# Side-chain replacements in a minibinder against a Cohnella SbsA Ig-like domain-containing protein

The target was an SbsA Ig-like domain-containing protein from Cohnella, possibly a single domain of it: MGGWTDWIKETHPQPNATDVPEDTLVSITFHEDINRNTLNARNILVLDGNQRGRLISERFLFRYDSESKTLFIYLKEEEERLGPNNTIEIIVTGRIANFHDKRMEIPFHLRFTTR

The starting design was a 94-residue minibinder: MSEEEEARSFAPYKVYVLSPLINRASRLLNNIEANKPIIRKLLKRIQELEDEFDKNLVAAFNTDDKTEPLRKLREIKKELEELKAKLEALEAAA

Here is the predicted structure of the unmutated complex.
Amino acid sequence: MGGWTDWIKETHPQPNATDVPEDTLVSITFHEDINRNTLNARNILVLDGNQRGRLISERFLFRYDSESKTLFIYLKEEEERLGPNNTIEIIVTGRIANFHDKRMEIPFHLRFTTR
Amino acid sequence: MSEEEEARSFAPYKVYVLSPLINRASRLLNNIEANKPIIRKLLKRIQELEDEFDKNLVAAFNTDDKTEPLRKLREIKKELEELKAKLEALEAAA
């Protein structure tokens, strides 16, 4: 019984992907519509492996499209890059919620490594 | 444990302790009629501590001298554990 498997349909990059471009757009698609007010830097942590797991969430924009049920995560500064050979970890905490006040509860971890 | 290692330890704490505590307090407030004012006050305090936790977590990662942000994070963690115990007691009484 994984709580996040009822919530998260697919991601890009795929979990544990390697050789990912440094300027990749991260996407997380949900099975159901998510309350966009819960999809923010407080509830979604981005950790930079090259900086020993430094929390870098504040460097990102979080944009949710309710029609496709997809959250897009990308760097605020267009010219910034994630860095080469860098393992990025994105944690979707269990605080995300749908419109029926149900929360995911169990966090989801997405890791990928840039080329 | 180095200061850098200690700072990194607070990210899992946010994910596995702090975030669930807020969800738990919110559910209790919505589902329990007794003691609502006390639960509401508890939730408000936990949310205030989350604000300070996040601020100091970012500071701990962005400074070479981590003494002050780590001191604050340790203090916040201590208070959060006390509030968690209070919340658990209120749940048991429900």
């Amino acid at each position: 019984m994984g709580g996040w498997t009822d919530w998260i349909k697919e991601t890009h990059p795929q979990p544990n992907a390697t050789d990912v471009p440094e300027d990749t757009l991260v996407s997380i698609t949900f099975h159901e519509d998510i309350n966009r007010n819960t999809l923010n830097a407080r509830n979604i942590l981005v950790l930079d492996g090259n900086q020993r797991g430094r929390l870098i969430s504040e460097r990102f924009l979080f944009r949710y499209d309710s029609e496709s049920k997809t959250l897009f995560i990308y760097l605020k500064e267009e010219e910034e890059r994630l860095g080469p050979n860098n393992t990025i970890e994105i944690i979707v905490t269990g605080r995300i919620a749908n419109f029926h006040d149900k929360r995911m509860e169990i966090p989801f971890h997405l890791r990928f490594t840039t080329r | 444990m180095s200061e850098e290692e200690e700072a990194r330890s607070f990210a899992p704490y946010k994910v596995y302790v702090l975030s669930p505590l807020i969800n738990r307090a919110s559910r209790l407030l919505n589902n329990i009629e007794a003691n609502k004012p006390i639960i509401r006050k508890l939730l408000k305090r936990i949310q205030e501590l989350e604000d300070e936790f996040d601020k100091n977590l970012v500071a701990a990662f962005n400074t070479d001298d981590k003494t002050e942000p780590l001191r604050k994070l340790r203090e916040i963690k201590k208070e959060l554990e006390e509030l968690k115990a209070k919340l658990e007691a209120l749940e048991a009484a429900a």

The site combined a hydrophobic strand surface (target L45, L47, L55 and I91) with arginine-rich loops (target R42, R52, R95 and R103). Binder helix 1 ran from E4, paired with target R52, past V15 on the hydrophobic surface, to R27, paired with target E105. Helix 2 presented E50, D51 and D54 to target R42, and L57 and F61 to target L55.

None of these binders was made or assayed; all structures and binding effects are predictions.

## N to G at position 23

Replacing N with G at position 23 was predicted to impair binding severely. In helix 1 of the starting design, N23 had hydrogen-bonded to target R103 and the backbone of target G94 while lying against target R95. The mutant could not be placed reliably on the target, plausibly because glycine removes those contacts and loosens a helix. The starting design remained the running best.

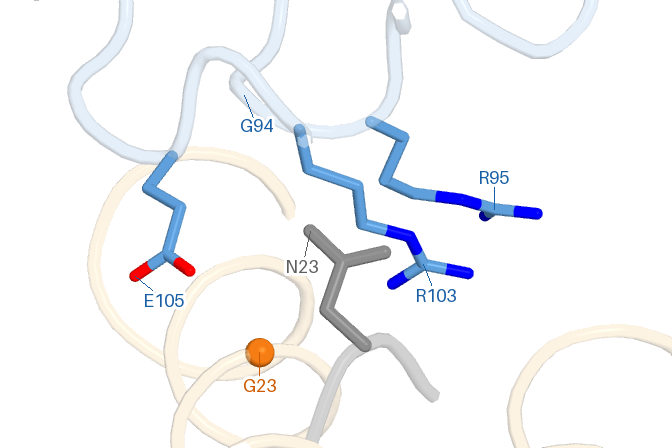
N to G at position 23, with the old side chain in gray, the new residue in orange and target G94, R95, R103 and E105 in blue. Dashes in these pictures mark polar contacts in a single prediction; the text goes by what most predictions agree on, which may be fewer bonds.

## V to L at position 15

The mutant with V to L at position 15 ranked far worse and was dropped. From helix 1, V15 had nestled against target L45, I91 and P107; with leucine, the bound arrangement was uncertain. Both residues are hydrophobic, so shape is the likelier explanation: the longer leucine may not fit where valine did.

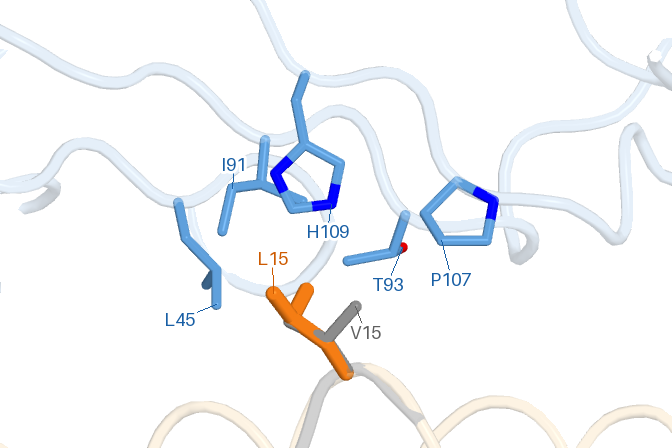
V to L at position 15, overlaid on the earlier pose, with target L45, I91, T93, P107 and H109.

## E to F at position 4

E to F at position 4 was predicted to improve binding greatly, and this mutant became the running best. Near the start of helix 1, a salt bridge to target R52 gave way to packing against target R52 and R54. An aromatic ring can lie along arginine side chains, which may be worth more than an exposed ion pair.

Other shifts may have contributed. Binder R8 moved from the like-charged target R52 onto target G53, and binder N23 exchanged its hydrogen bond to target R103 for bonds to target R95 and E105.

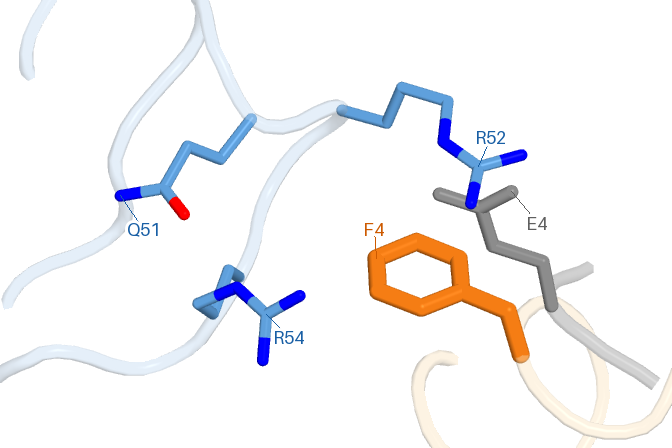
E to F at position 4, with target Q51, R52 and R54.

## E to N at position 50

With E to N at position 50, the design ranked far worse than the running best, so glutamate stayed. E50, on helix 2, had formed salt bridges with target R42 and R95. No dependable complex emerged for the mutant. Asparagine is shorter and neutral, and the loss of negative charge beside these arginines was probably the cost.

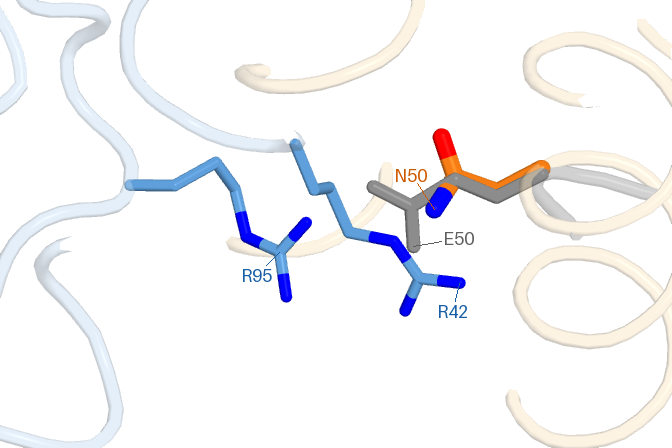
E to N at position 50, overlaid on the earlier pose, with target R42 and R95.

## R to Y at position 8

R to Y at position 8 gave a mutant predicted to bind far worse, and it was set aside. R8, in helix 1, had rested on target G53 and hydrogen-bonded to its backbone. Tyrosine lay against target R52 and G53 without that bond. Binder F4 also lost target R54, and binder N23 lost its bond to target R95. A new hydrogen bond from binder N62 to target R54 apparently did not compensate.

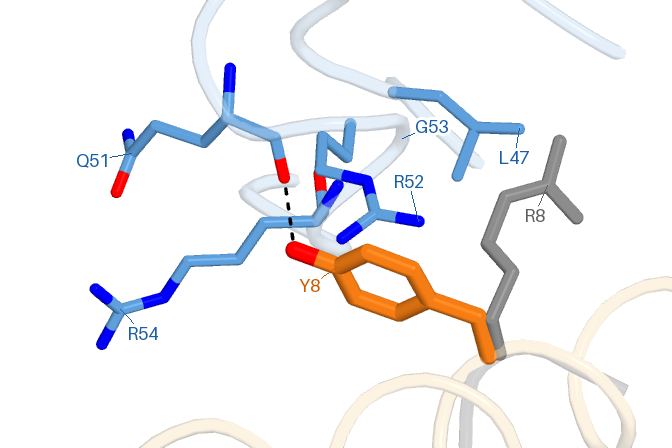
R to Y at position 8, with target L47, Q51, R52, G53 and R54.

## K to T at position 14

The replacement of K with T at position 14 ranked far worse and was not kept. K14 had reached from helix 1 across target L45 to hydrogen-bond with the backbone of target R42. The mutant's placement was too uncertain to assign contacts. Threonine probably lacks the reach for either role, and its branched side chain is less favorable in a helix.

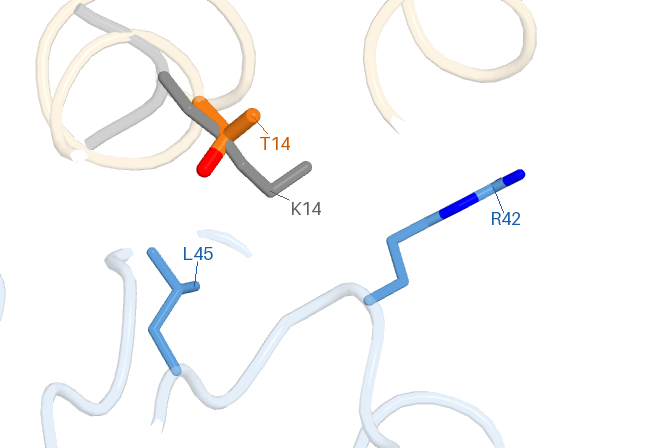
K to T at position 14, overlaid on the earlier pose, with target R42 and L45.

## S to E at position 26

S to E at position 26 ranked better and joined F4 in the running best. The serine, on helix 1, had made no lasting contact, whereas glutamate formed salt bridges with target R95 and R103. Binder E50 gave up its own bridge to target R95, but an acid able to reach both arginines seems to have been a net gain.

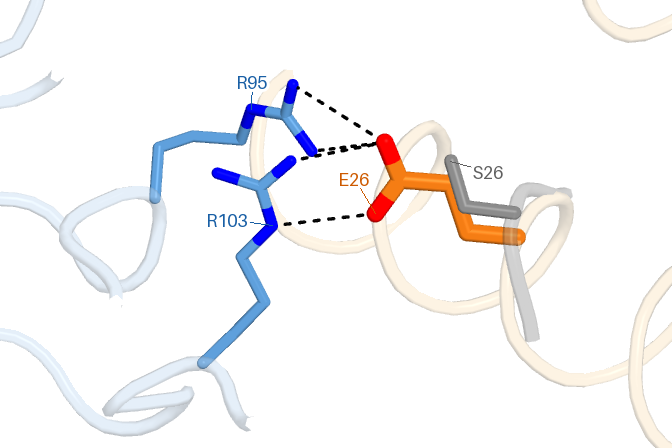
S to E at position 26, with target R95 and R103.

## I to L at position 22

Predicted binding was about the same after I to L at position 22, and isoleucine was retained. Either side chain lay against target R95 from helix 1, suggesting that this contact did not depend on the exact branching. Binder V58 lost its packing against target E58 at no evident cost.

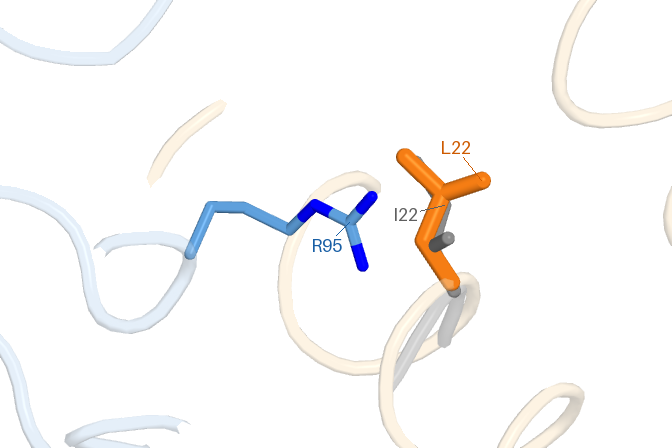
I to L at position 22, with target R95.

## N to G at position 23, alongside F4 and E26

Made in the running best that carried F4 and E26, N to G at position 23 ranked far worse and was discarded. Here N23 had hydrogen-bonded to target R95, E105 and the G94 backbone, and had rested against target R103. Glycine kept no stable contact. The neighboring binder E26 apparently could not stand in for this polar network.

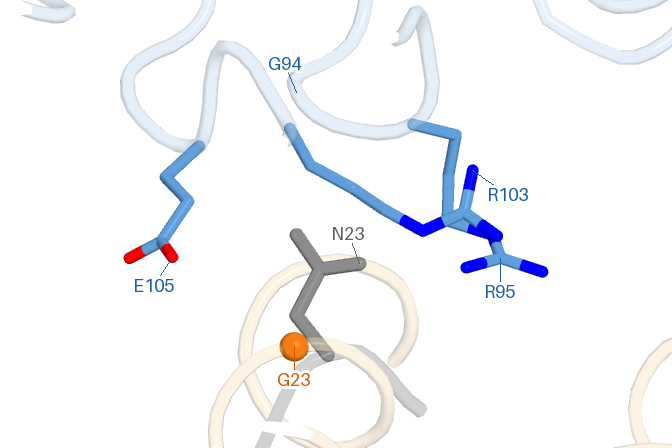
N to G at position 23, with target G94, R95, R103 and E105.

## E to W at position 26

E to W at position 26 was predicted to impair binding, so E26 stayed. The salt bridges to target R95 and R103 disappeared, and tryptophan found no consistent partner. Binder E50 regained target R95, but binder N23 lost its bond to that arginine and binder Y16 lost its packing against target H109. Unlike position 4, this arginine-facing position seemed to need charge more than an aromatic surface.

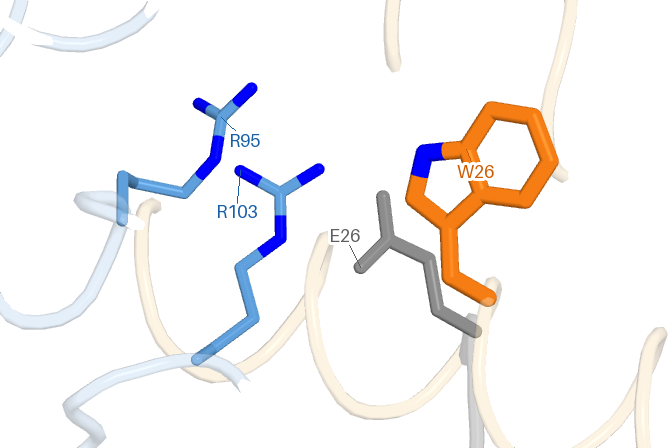
E to W at position 26, with target R95 and R103.

## R to N at position 27

The mutant with R to N at position 27 ranked about level with the running best, which stood. R27, on helix 1, had formed a salt bridge with target E105, which asparagine only grazed. That bridge probably contributed little, as is common for ion pairs that compete with water.

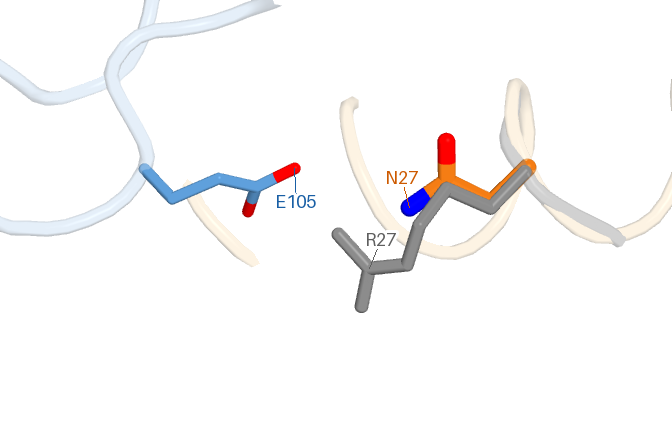
R to N at position 27, with target E105.

## A to I at position 11

With A to I at position 11, the design was predicted to bind better, and I11 was carried forward with F4 and E26. Alanine had only brushed target L45, while isoleucine reached from helix 1 to sit against target L47. The larger side chain probably covered hydrophobic strand surface that alanine had left unfilled.

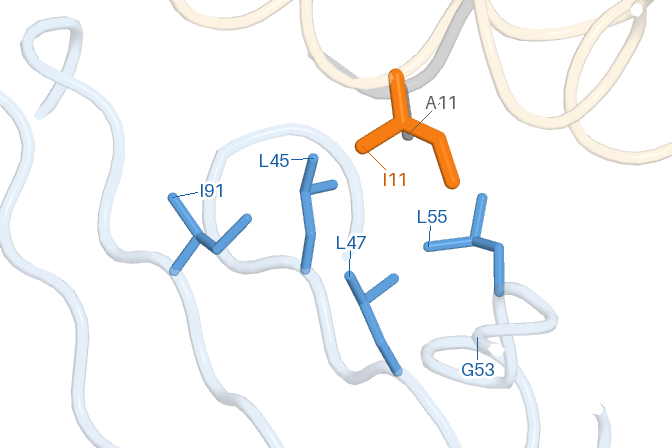
A to I at position 11, with target L45, L47, G53, L55 and I91.

## N to S at position 62

N to S at position 62 left the ranking essentially unchanged and was not adopted. N62, on helix 2, had made only glancing contact with target E58, and serine made none that persisted. There was apparently little to lose at this edge of the interface.

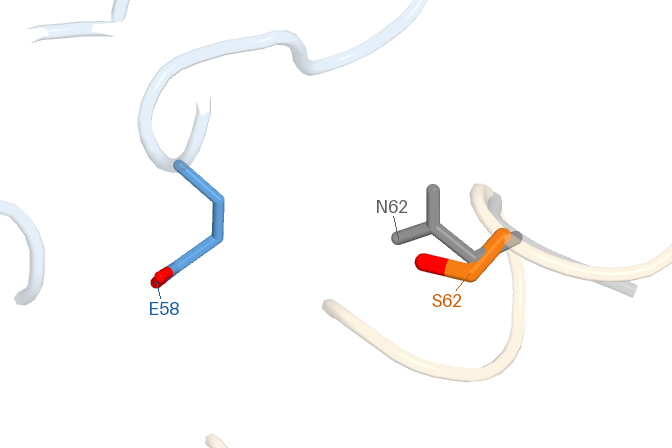
N to S at position 62, with target E58.

## N to T at position 62

The mutant carrying N to T at position 62 was predicted to bind about as well as the running best, and N62 stayed. Threonine, like serine, gave up the marginal contact with target E58, and its extra methyl group found no lasting partner on the target.

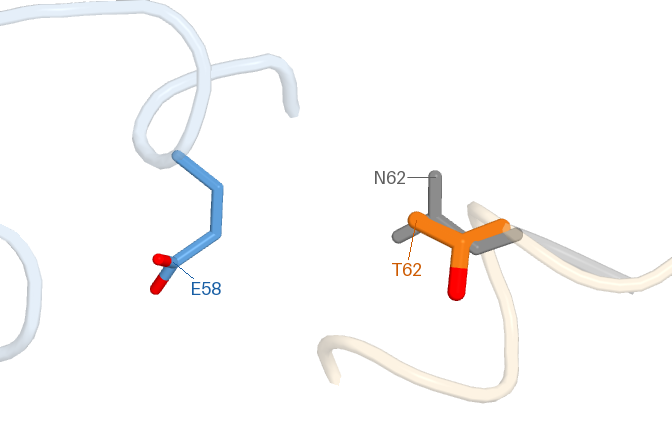
N to T at position 62, with target E58.

## E to D at position 50

E to D at position 50 made no appreciable difference to the ranking, and the running best kept glutamate. Both acids formed a salt bridge with target R42. Aspartate is close in size to the asparagine that had ranked far worse in an earlier background, which suggests that charge mattered more here than length.

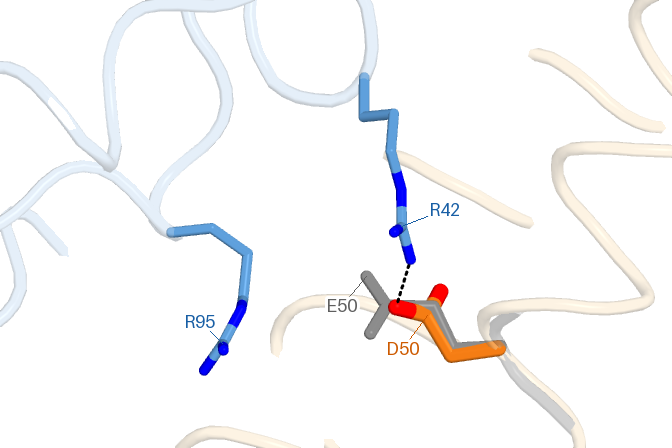
E to D at position 50, with target R42 and R95.

## I to Y at position 22

After I to Y at position 22, the design ranked about the same, and the replacement was not kept. Tyrosine rested on target R95 as isoleucine had. That arginine lost its hydrogen bond with binder N23 and its salt bridge with binder E26, but paired again with binder E50. These changes may have roughly cancelled.

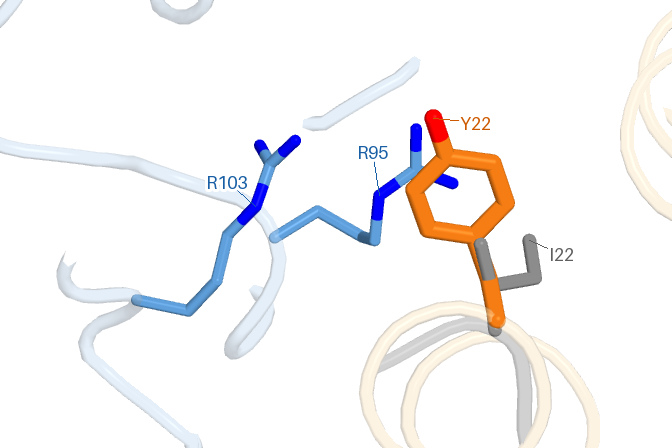
I to Y at position 22, with target R95 and R103.

## The final design and what the predictions favor

The best design overall combined E to F at position 4, A to I at position 11 and S to E at position 26. It ranked far better than the start, and its interface was predicted with confidence.

Final sequence: MSEFEEARSFIPYKVYVLSPLINRAERLLNNIEANKPIIRKLLKRIQELEDEFDKNLVAAFNTDDKTEPLRKLREIKKELEELKAKLEALEAAA

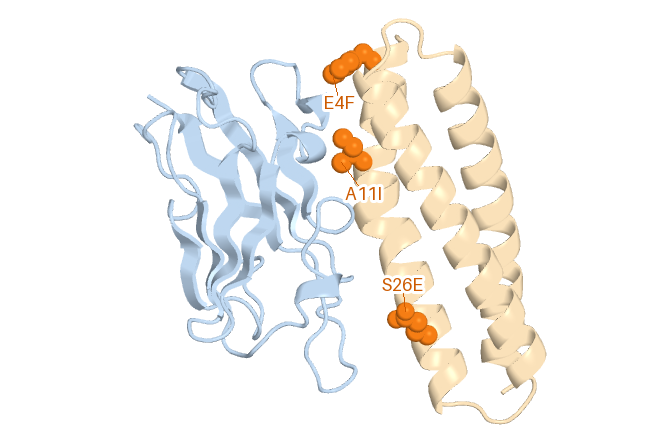
The final complex, with the target in pale blue, the binder in pale orange and the side chains that differ from the start as orange spheres.

Along helix 1, the predictions favored nonpolar side chains matched to the available space: aromatic F4 against target R52 and R54, I11 against target L47, and compact V15 against target I91 and P107. They also favored keeping binder R8, K14 and N23, which hydrogen-bonded to the target backbone at G53, R42 and G94, respectively. Every replacement tried at those three positions ranked far worse.

Acids were favored at binder position 26, facing target R95 and R103, and at position 50, where either E or D served target R42. Binder Y16, S19, D51, D54, L57 and F61 also lined the interface but were never varied, so their importance is unknown. Positions 22, 27 and 62 tolerated the replacements tried without benefit.

The predictions argued against removing the hydrogen bonds to the target backbone, enlarging binder V15 to leucine, neutralizing position 50, or trading the acid at position 26 for a bulky aromatic.